Substitutions in a minibinder against a Streptomyces regulatory protein

The target was a regulatory protein from Streptomyces: MQTMPIDVGRLGTFLCVVPPEPRANPETGELRKDRDGNPIYVVGVAVRQADRRRADVIDISVPAEPQGIAEGMPVLVNHLVATYWQIGDRSGIAFRASTITPAGPPAGPSASSSGNRGKSGGDA

The starting design was a 65-residue minibinder: SLAAEVYNFLSEVFKDDDEAFLLGLDIYDQLPNVDDAKEFMIEYYRQYMRENGLEPDLEAIKKFQ

The two are predicted to dock like this:
């Protein structure tokens, strides 16, 4: 078996480093949908183990657009699965999950941009 | 573009297996360079077909090459 579930509780914390993007045809923008009618999205995630200073950055594919996910945000990754692949002398690991959700407050619209809140109405 | 040709090839040959399609995209993204990308993606497809006891679509391969 080359596809294995990952015990996310042993990996430590997950941090979004690349916000959700659809896996679309790069020329047409067309989205292939899975058998349940869901487009597939990819999220770049840093995985930091609590007992180590190093983090790994992985791409995780999920069905449907994750909601409330922004760069820099801690996330919960549910049912993380790794697939080992090997072709000739090259190999790697691909990741997918059933959902990725905010671990804290979701990113607000535009409110996550620098200086957006509290700058307006600066008069007395 | 090469990325679009790869996307289209994988979408065609894995029209019935979304996981194989997505794995193919991930493999392509992980290649250190693109010099042998088409040959590599064809070998991925052939390996998948062998593992499933299926005959590869030679016309799809020819169009992609």
């Amino acid at each position: 078996m080359q596809t294995m579930p990952i015990d996310v509780g042993r990996l430590g914390t997950f941090l979004c480093v690349v916000p959700p993007e659809p896996r679309a045809n790069p020329e047409t923008g067309e989205l292939r949908k899975d058998r349940d009618g869901n487009p597939i999205y990819v999220v770049g995630v840093a995985v930091r183990q609590a007992d180590r200073r190093r983090a790994d950055v992985i791409d995780i594919s999920v069905p449907a657009e994750p909601q409330g996910i922004a760069e820099g945000m801690p996330v919960l990754v549910n049912h993380l699965v790794a697939t080992y692949w090997q072709i000739g002398d090259r190999s790697g690991i691909a990741f997918r999950a059933s959902t990725i959700t905010p671990a804290g407050p979701p990113a607000g619209p535009s409110a996550s941009s620098s200086g957006n809140r509290g700058k307006s109405g600066g008069d007395a | 573009s090469l990325a679009a040709e790869v996307y289209n090839f994988l979408s065609e040959v894995f029209k019935d297996d979304d996981e194989a399609f997505l794995l193919g995209l991930d493999i392509y993204d992980q290649l250190p360079n693109v010099d042998d990308a088409k040959e590599f993606m064809i070998e991925y497809y052939r390996q998948y077909m062998r593992e499933n006891g299926l005959e590869p679509d030679l016309e799809a391969i020819k169009k992609f090459q």

All structures and binding effects described here were predicted by a model, and experiments might show something different.

1. F40V ranked higher than the starting design and became the parent. In the binder's third helix, F40 had rested against target W85, I87 and R90; valine kept I87 and R90 but no longer reached W85. The aromatic ring was apparently dispensable, and a compact side chain may have fitted more easily.

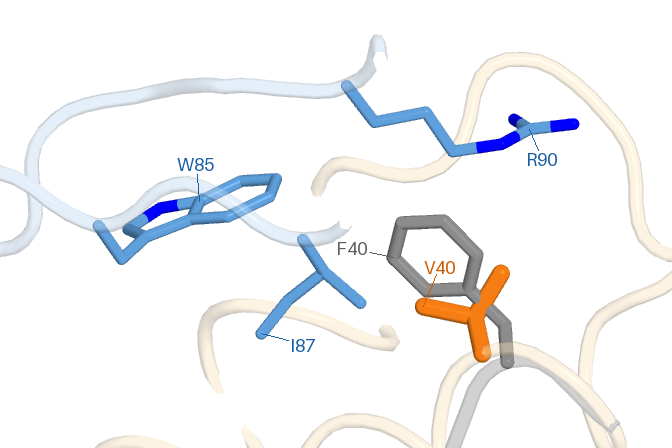
F40V beside target W85, I87 and R90, with the old side chain in gray, the new one in orange and target residues in blue. Only one of the repeated predictions is pictured each time, with dashes for its possible hydrogen bonds; some don't hold up in repeat predictions, and the text doesn't count them.

2. E19I/Q30K, both in helix 2, ranked lower than the parent and was dropped. Isoleucine leaned on target R96, which E19 had only grazed in this parent. Lysine preserved Q30's packing against target W85 and its hydrogen bond to the I93 backbone, but lost the hydrogen bond to W85. Either that loss or removing an acid near R96 could have been responsible.

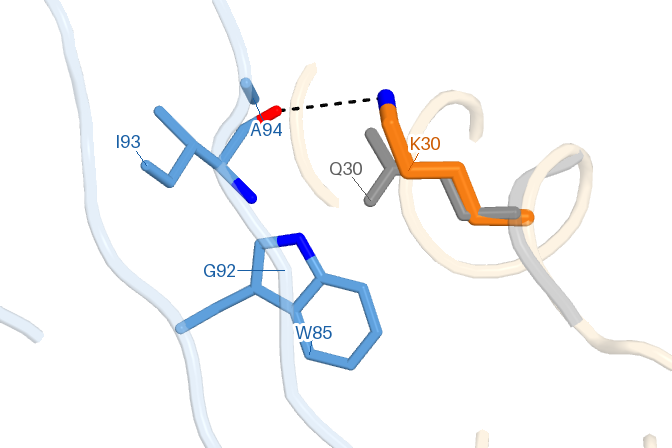
Q30K with target W85, G92, I93 and A94.

3. The calculation strongly disfavored L25K/L31Y, so the parent stayed. In the loop after helix 2, tyrosine added a hydrogen bond to the existing contact with target R90. Within the helix, however, a leucine lying against target R23 became a positive charge beside that arginine. Repulsion seemed the likelier cause, although neither substitution was tried alone.

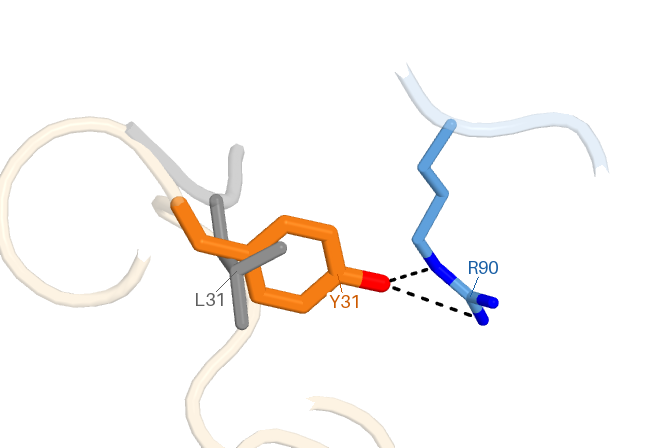
L31Y next to target R90.

4. A4E/L23M ranked lower and was set aside. In helix 1, A4 had touched target E27; glutamate also reached P26 but brought like charges together. In helix 2, methionine retained leucine's contacts with target M1, T83 and W85 and added A94. The extra contact may have been outweighed by repulsion or by the cost of ordering flexible side chains.

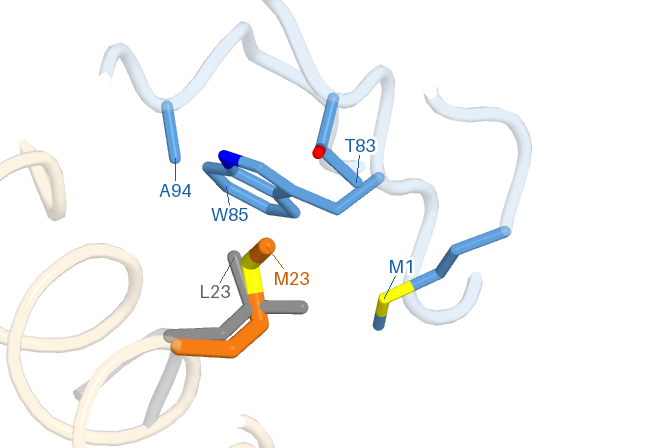
L23M among target M1, T83, W85 and A94.

5. Y7Q, in helix 1, was disfavored and not kept. Tyrosine had lain along the target loop at A24, N25 and P26, whereas glutamine hydrogen-bonded to the backbone of target K33. The binder shifted, gaining contacts elsewhere while its A4, N8 and S11 lost theirs with target E27, N25 and R32. This suggested that the ring helped position helix 1.

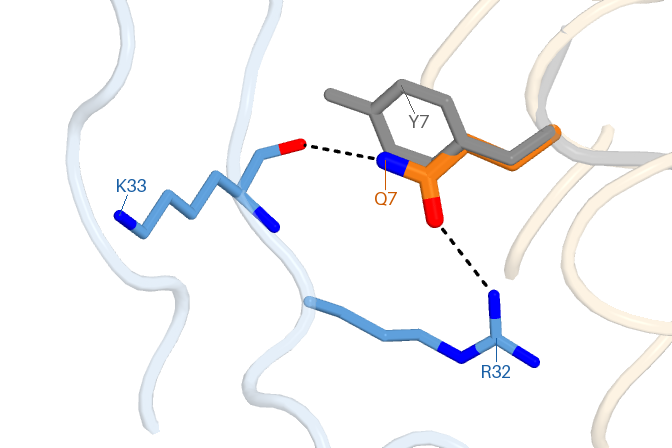
Y7Q near target R32 and K33, with the old binder superimposed on the new pose.

6. With Q30V, the design ranked far lower, leaving the parent in place. Valine still touched target W85 but could not reproduce glutamine's hydrogen bonds to that residue and the I93 backbone. Nonpolar contact alone appeared insufficient here.

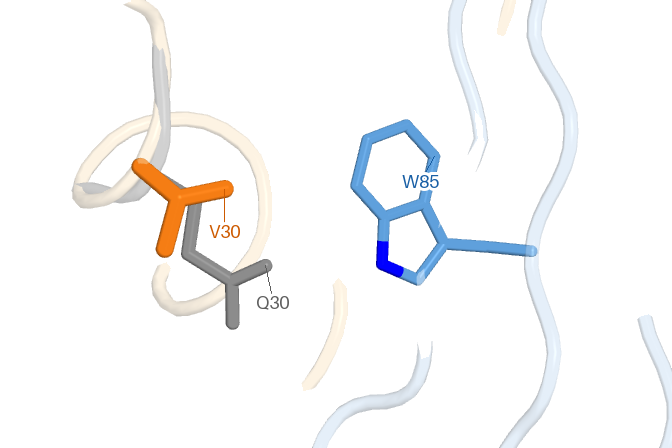
Q30V beside target W85, with the old binder superimposed on the new pose.

7. D36E left the ranking essentially unchanged, and D36 was retained. Either acid formed a salt bridge from the loop before helix 3 to target R90, so the pairing seemed to tolerate an extra methylene.

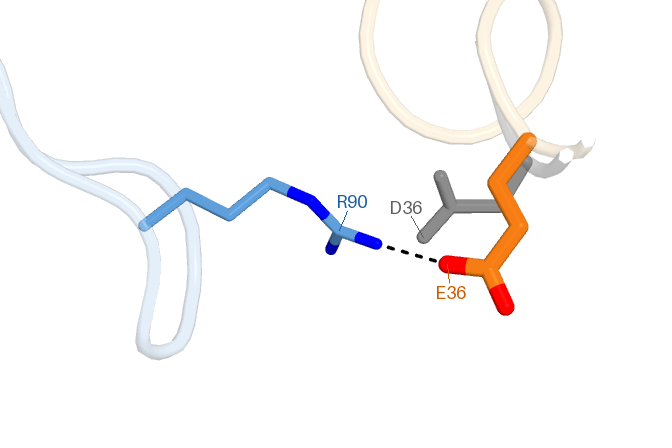
D36E with target R90.

8. K15E ranked about level with the parent and was not adopted. Both side chains, in the loop after helix 1, only brushed target R32, which probably explained why reversing the charge mattered so little.

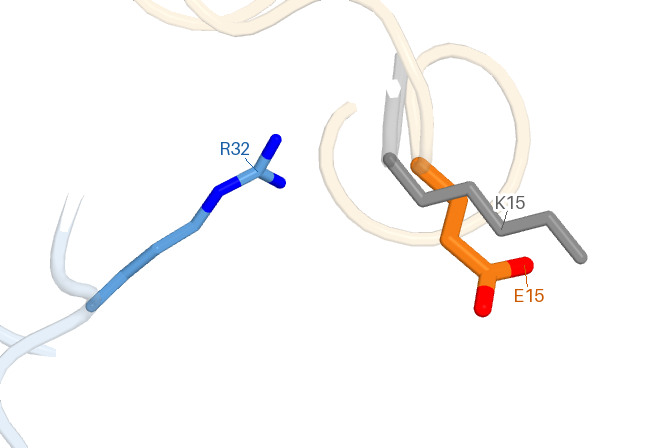
K15E near target R32.

9. D26F was heavily disfavored and discarded. From the middle of helix 2, aspartate had formed a salt bridge with target R23 and touched A94. Phenylalanine kept A94 and reached target D59, but that packing was apparently a poor exchange for the charge pair.

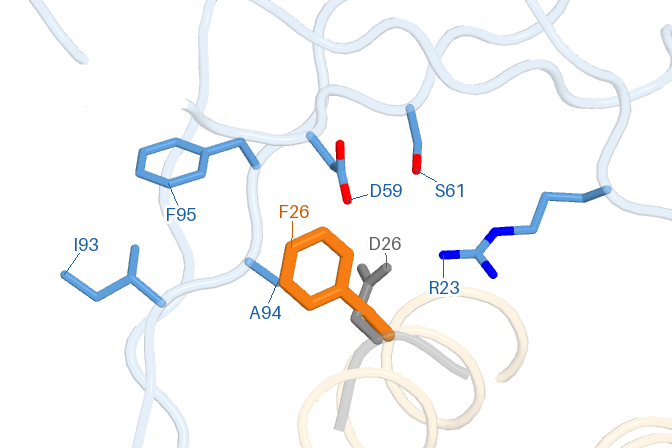
D26F amid target R23, D59, S61 and A94.

10. The calculation favored N8E/F21A, which joined F40V in the new parent. In helix 1, glutamate maintained the hydrogen bond to target N25 despite lying near acidic E27; in helix 2, alanine gave up most of F21's contact with target R32. The surroundings adjusted: binder Y7 left target P26 and bonded to the E30 backbone, binder L22 reached target R96, and a side-chain hydrogen bond from binder S11 to target R32 replaced backbone bonds from S11 and F14. Removing the ring may have let the target loop settle differently, but the substitutions were not separated.

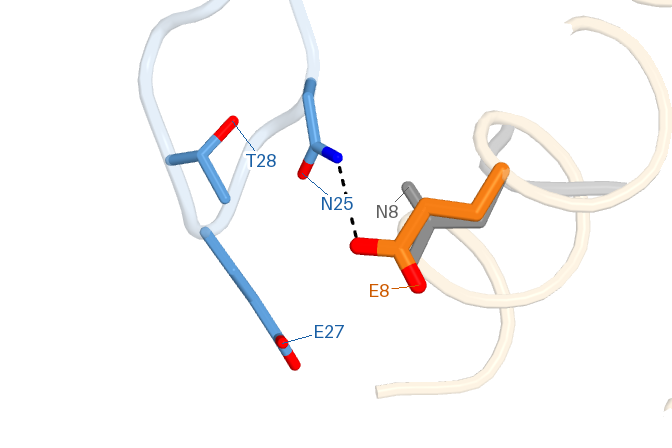
N8E alongside target N25, E27 and T28.

11. A4E/E51D ranked far below the new parent and was rejected. Glutamate at position 4 again faced target E27 and lost alanine's contact with P26, while binder S1 lost its hydrogen bonds to E27. Position 51, in helix 3, made no persistent target contact with either acid. That pointed toward A4E, without excluding an effect of E51D on the binder's fold.

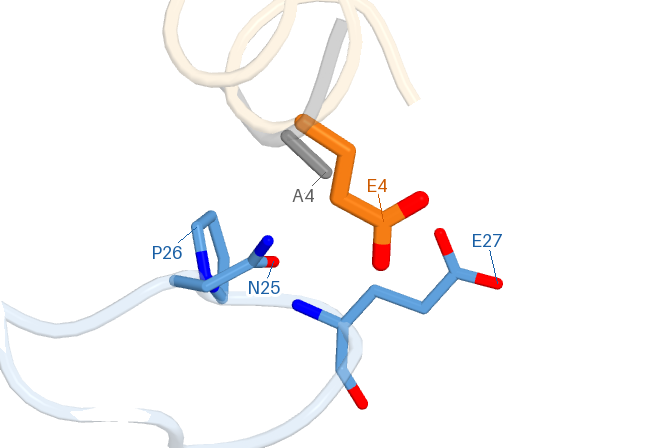
A4E beside target N25, P26 and E27.

12. E19A/Y44L also ranked much lower, and the parent stood. Alanine removed the salt bridge that E19 made with target R96 in this parent, while leucine in helix 3 preserved tyrosine's contact with target I87. Salt bridges from binder D18 to target R32 and binder D26 to target R96 disappeared too. A disrupted charge network was a plausible cause, though Y44L could have contributed.

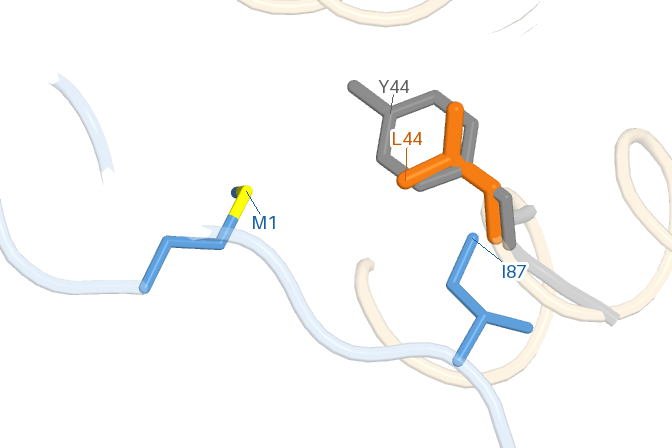
Y44L with target M1 and I87.

13. L23M/P32M was disfavored and not carried forward. M23 extended leucine's contact with target T83 to M1 and A94, while neighboring binder L22 exchanged target R96 for R32 and D34. In the binder loop, M32 lost proline's marginal contact with target R90. Methionine at 23 had again accompanied a drop, but replacing proline might also have loosened the loop.

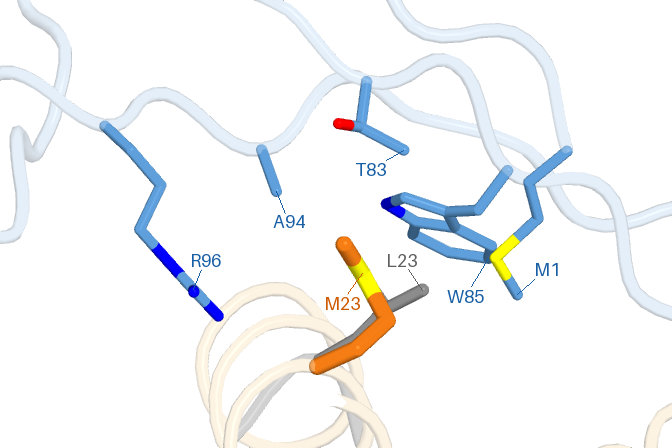
L23M near target M1, T83, A94 and R96.

14. Q30T fell far below the parent and was dropped. Threonine scarcely reached target W85 and lost glutamine's hydrogen bonds to W85 and the I93 backbone. Being polar was evidently not enough; the position seemed to require glutamine's reach and its amide together.

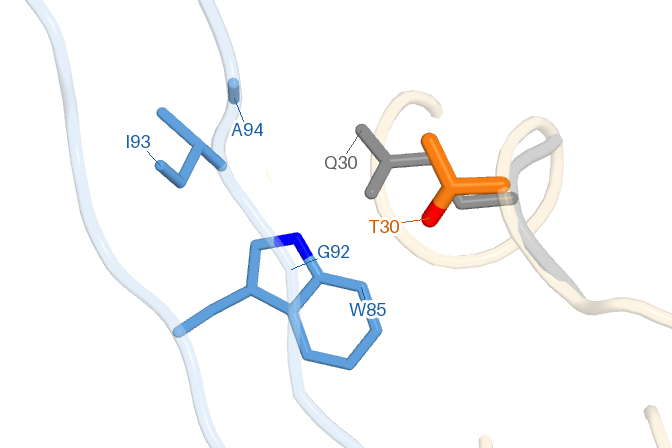
Q30T beside target W85, G92, I93 and A94.

15. A4Y ranked lower, so alanine stayed. Tyrosine lay against target N25 and E27 instead of P26 and E27. Binder S1 lost its backbone hydrogen bond to target E27, and binder Y7 lost its bonds to the target backbone at E30 and R32. As with glutamate, a larger residue here appeared to fit the loop poorly.

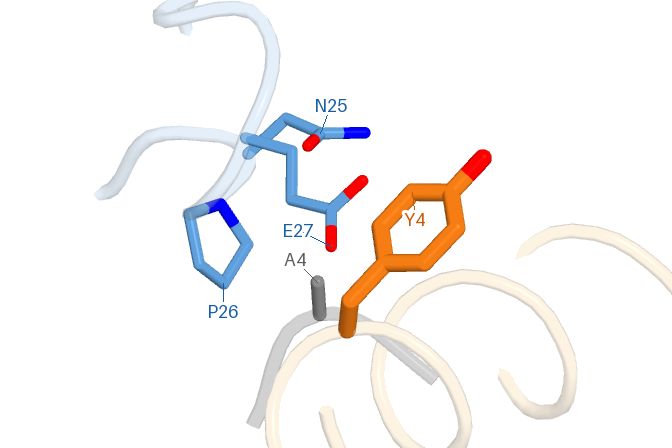
A4Y with target N25, P26 and E27.

16. L23F was strongly disfavored and left out. The ring added target W85 and A94 to leucine's contact with T83, but binder L22 again moved from target R96 toward R32 and D34. Extra bulk may have disturbed the seating of helix 2, although the contacts did not readily explain so large a drop.

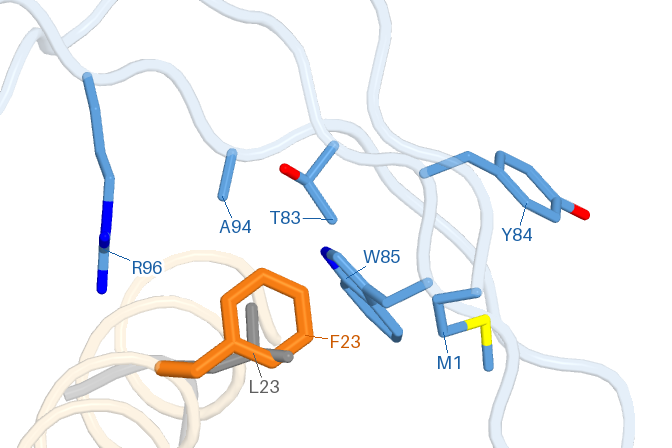
L23F among target T83, W85, A94 and R96.

17. Y7H was neither clearly favored nor disfavored, and the parent kept tyrosine. Histidine still lay against target A24 and N25, hydrogen-bonding to the A24 backbone in place of E30. Contacts gained elsewhere may have offset the loss of binder E8's bond to target N25 and binder D18's salt bridge to target R32. Set against Y7Q, this suggested that a ring mattered more than its exact identity.

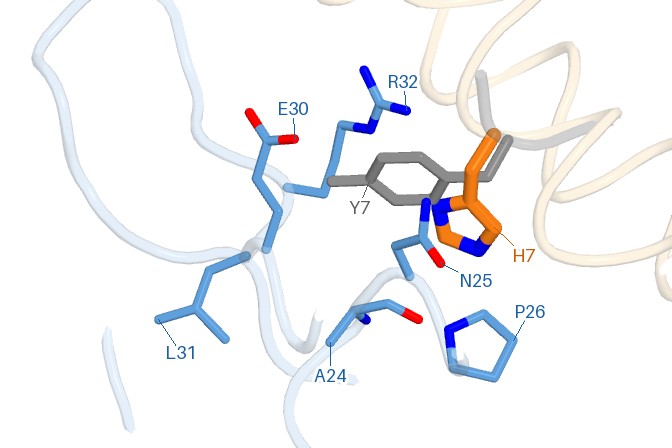
Y7H along target A24, N25, E30 and R32.

18. D26L/Q30L ranked far lower and was not retained. L26 touched target R23 and A94, and L30 touched target W85. Gone, however, were D26's salt bridges to target R23 and R96 and Q30's hydrogen bonds to target W85 and I93. In line with the single substitutions at these positions, hydrophobic contact seemed unable to replace the polar interactions.

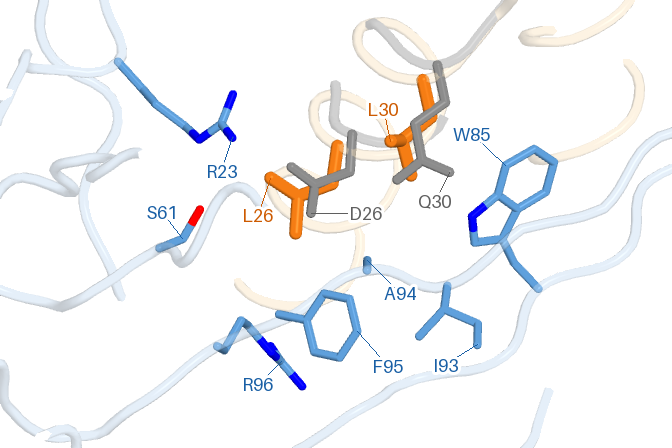
D26L/Q30L with target R23, W85, I93, A94 and R96.

The best design was the parent from round 10, carrying N8E/F21A/F40V. It ranked far higher than the start, and its interface was predicted with confidence.

Its sequence was: SLAAEVYEFLSEVFKDDDEAALLGLDIYDQLPNVDDAKEVMIEYYRQYMRENGLEPDLEAIKKFQ

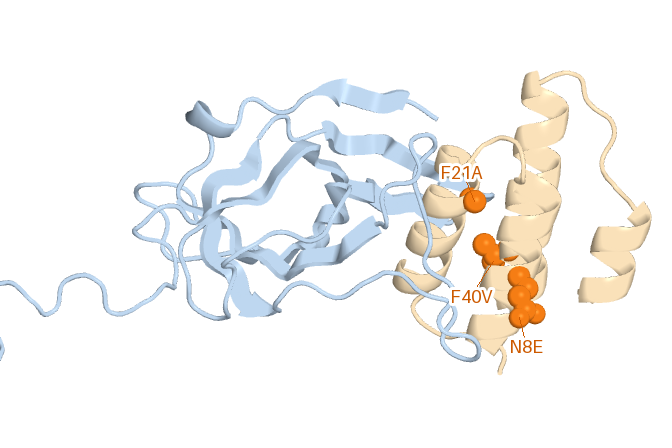
The final complex, with the target in pale blue, the binder in pale orange and side chains that differ from the start as orange spheres.

The predictions favored a binder that met this target's arginines with acids: D18 for target R32, E19 and D26 for R96, D26 and D29 for R23, and either acid at 36 for R90. Helix 2 carried much of the interface, with the clearest preferences for aspartate at 26 and glutamine at 30, whose amide bonded to target W85 and the I93 backbone. Binder L22, L23, L25 and I27 supplied the surrounding nonpolar contact, and helix 3 covered target I87, with valine preferred to phenylalanine at 40.

Against the target loop from A24 to R32, the calculation favored a small residue at binder position 4 and a ring at 7, with E8 and A21 supported only as a pair. The changes to avoid, on these predictions, were short or nonpolar replacements for Q30, hydrophobic replacements for D26, added bulk at 4 or 23 and, judging from paired substitutions alone, an acid at 4, a base at 25 or loss of the acid at 19.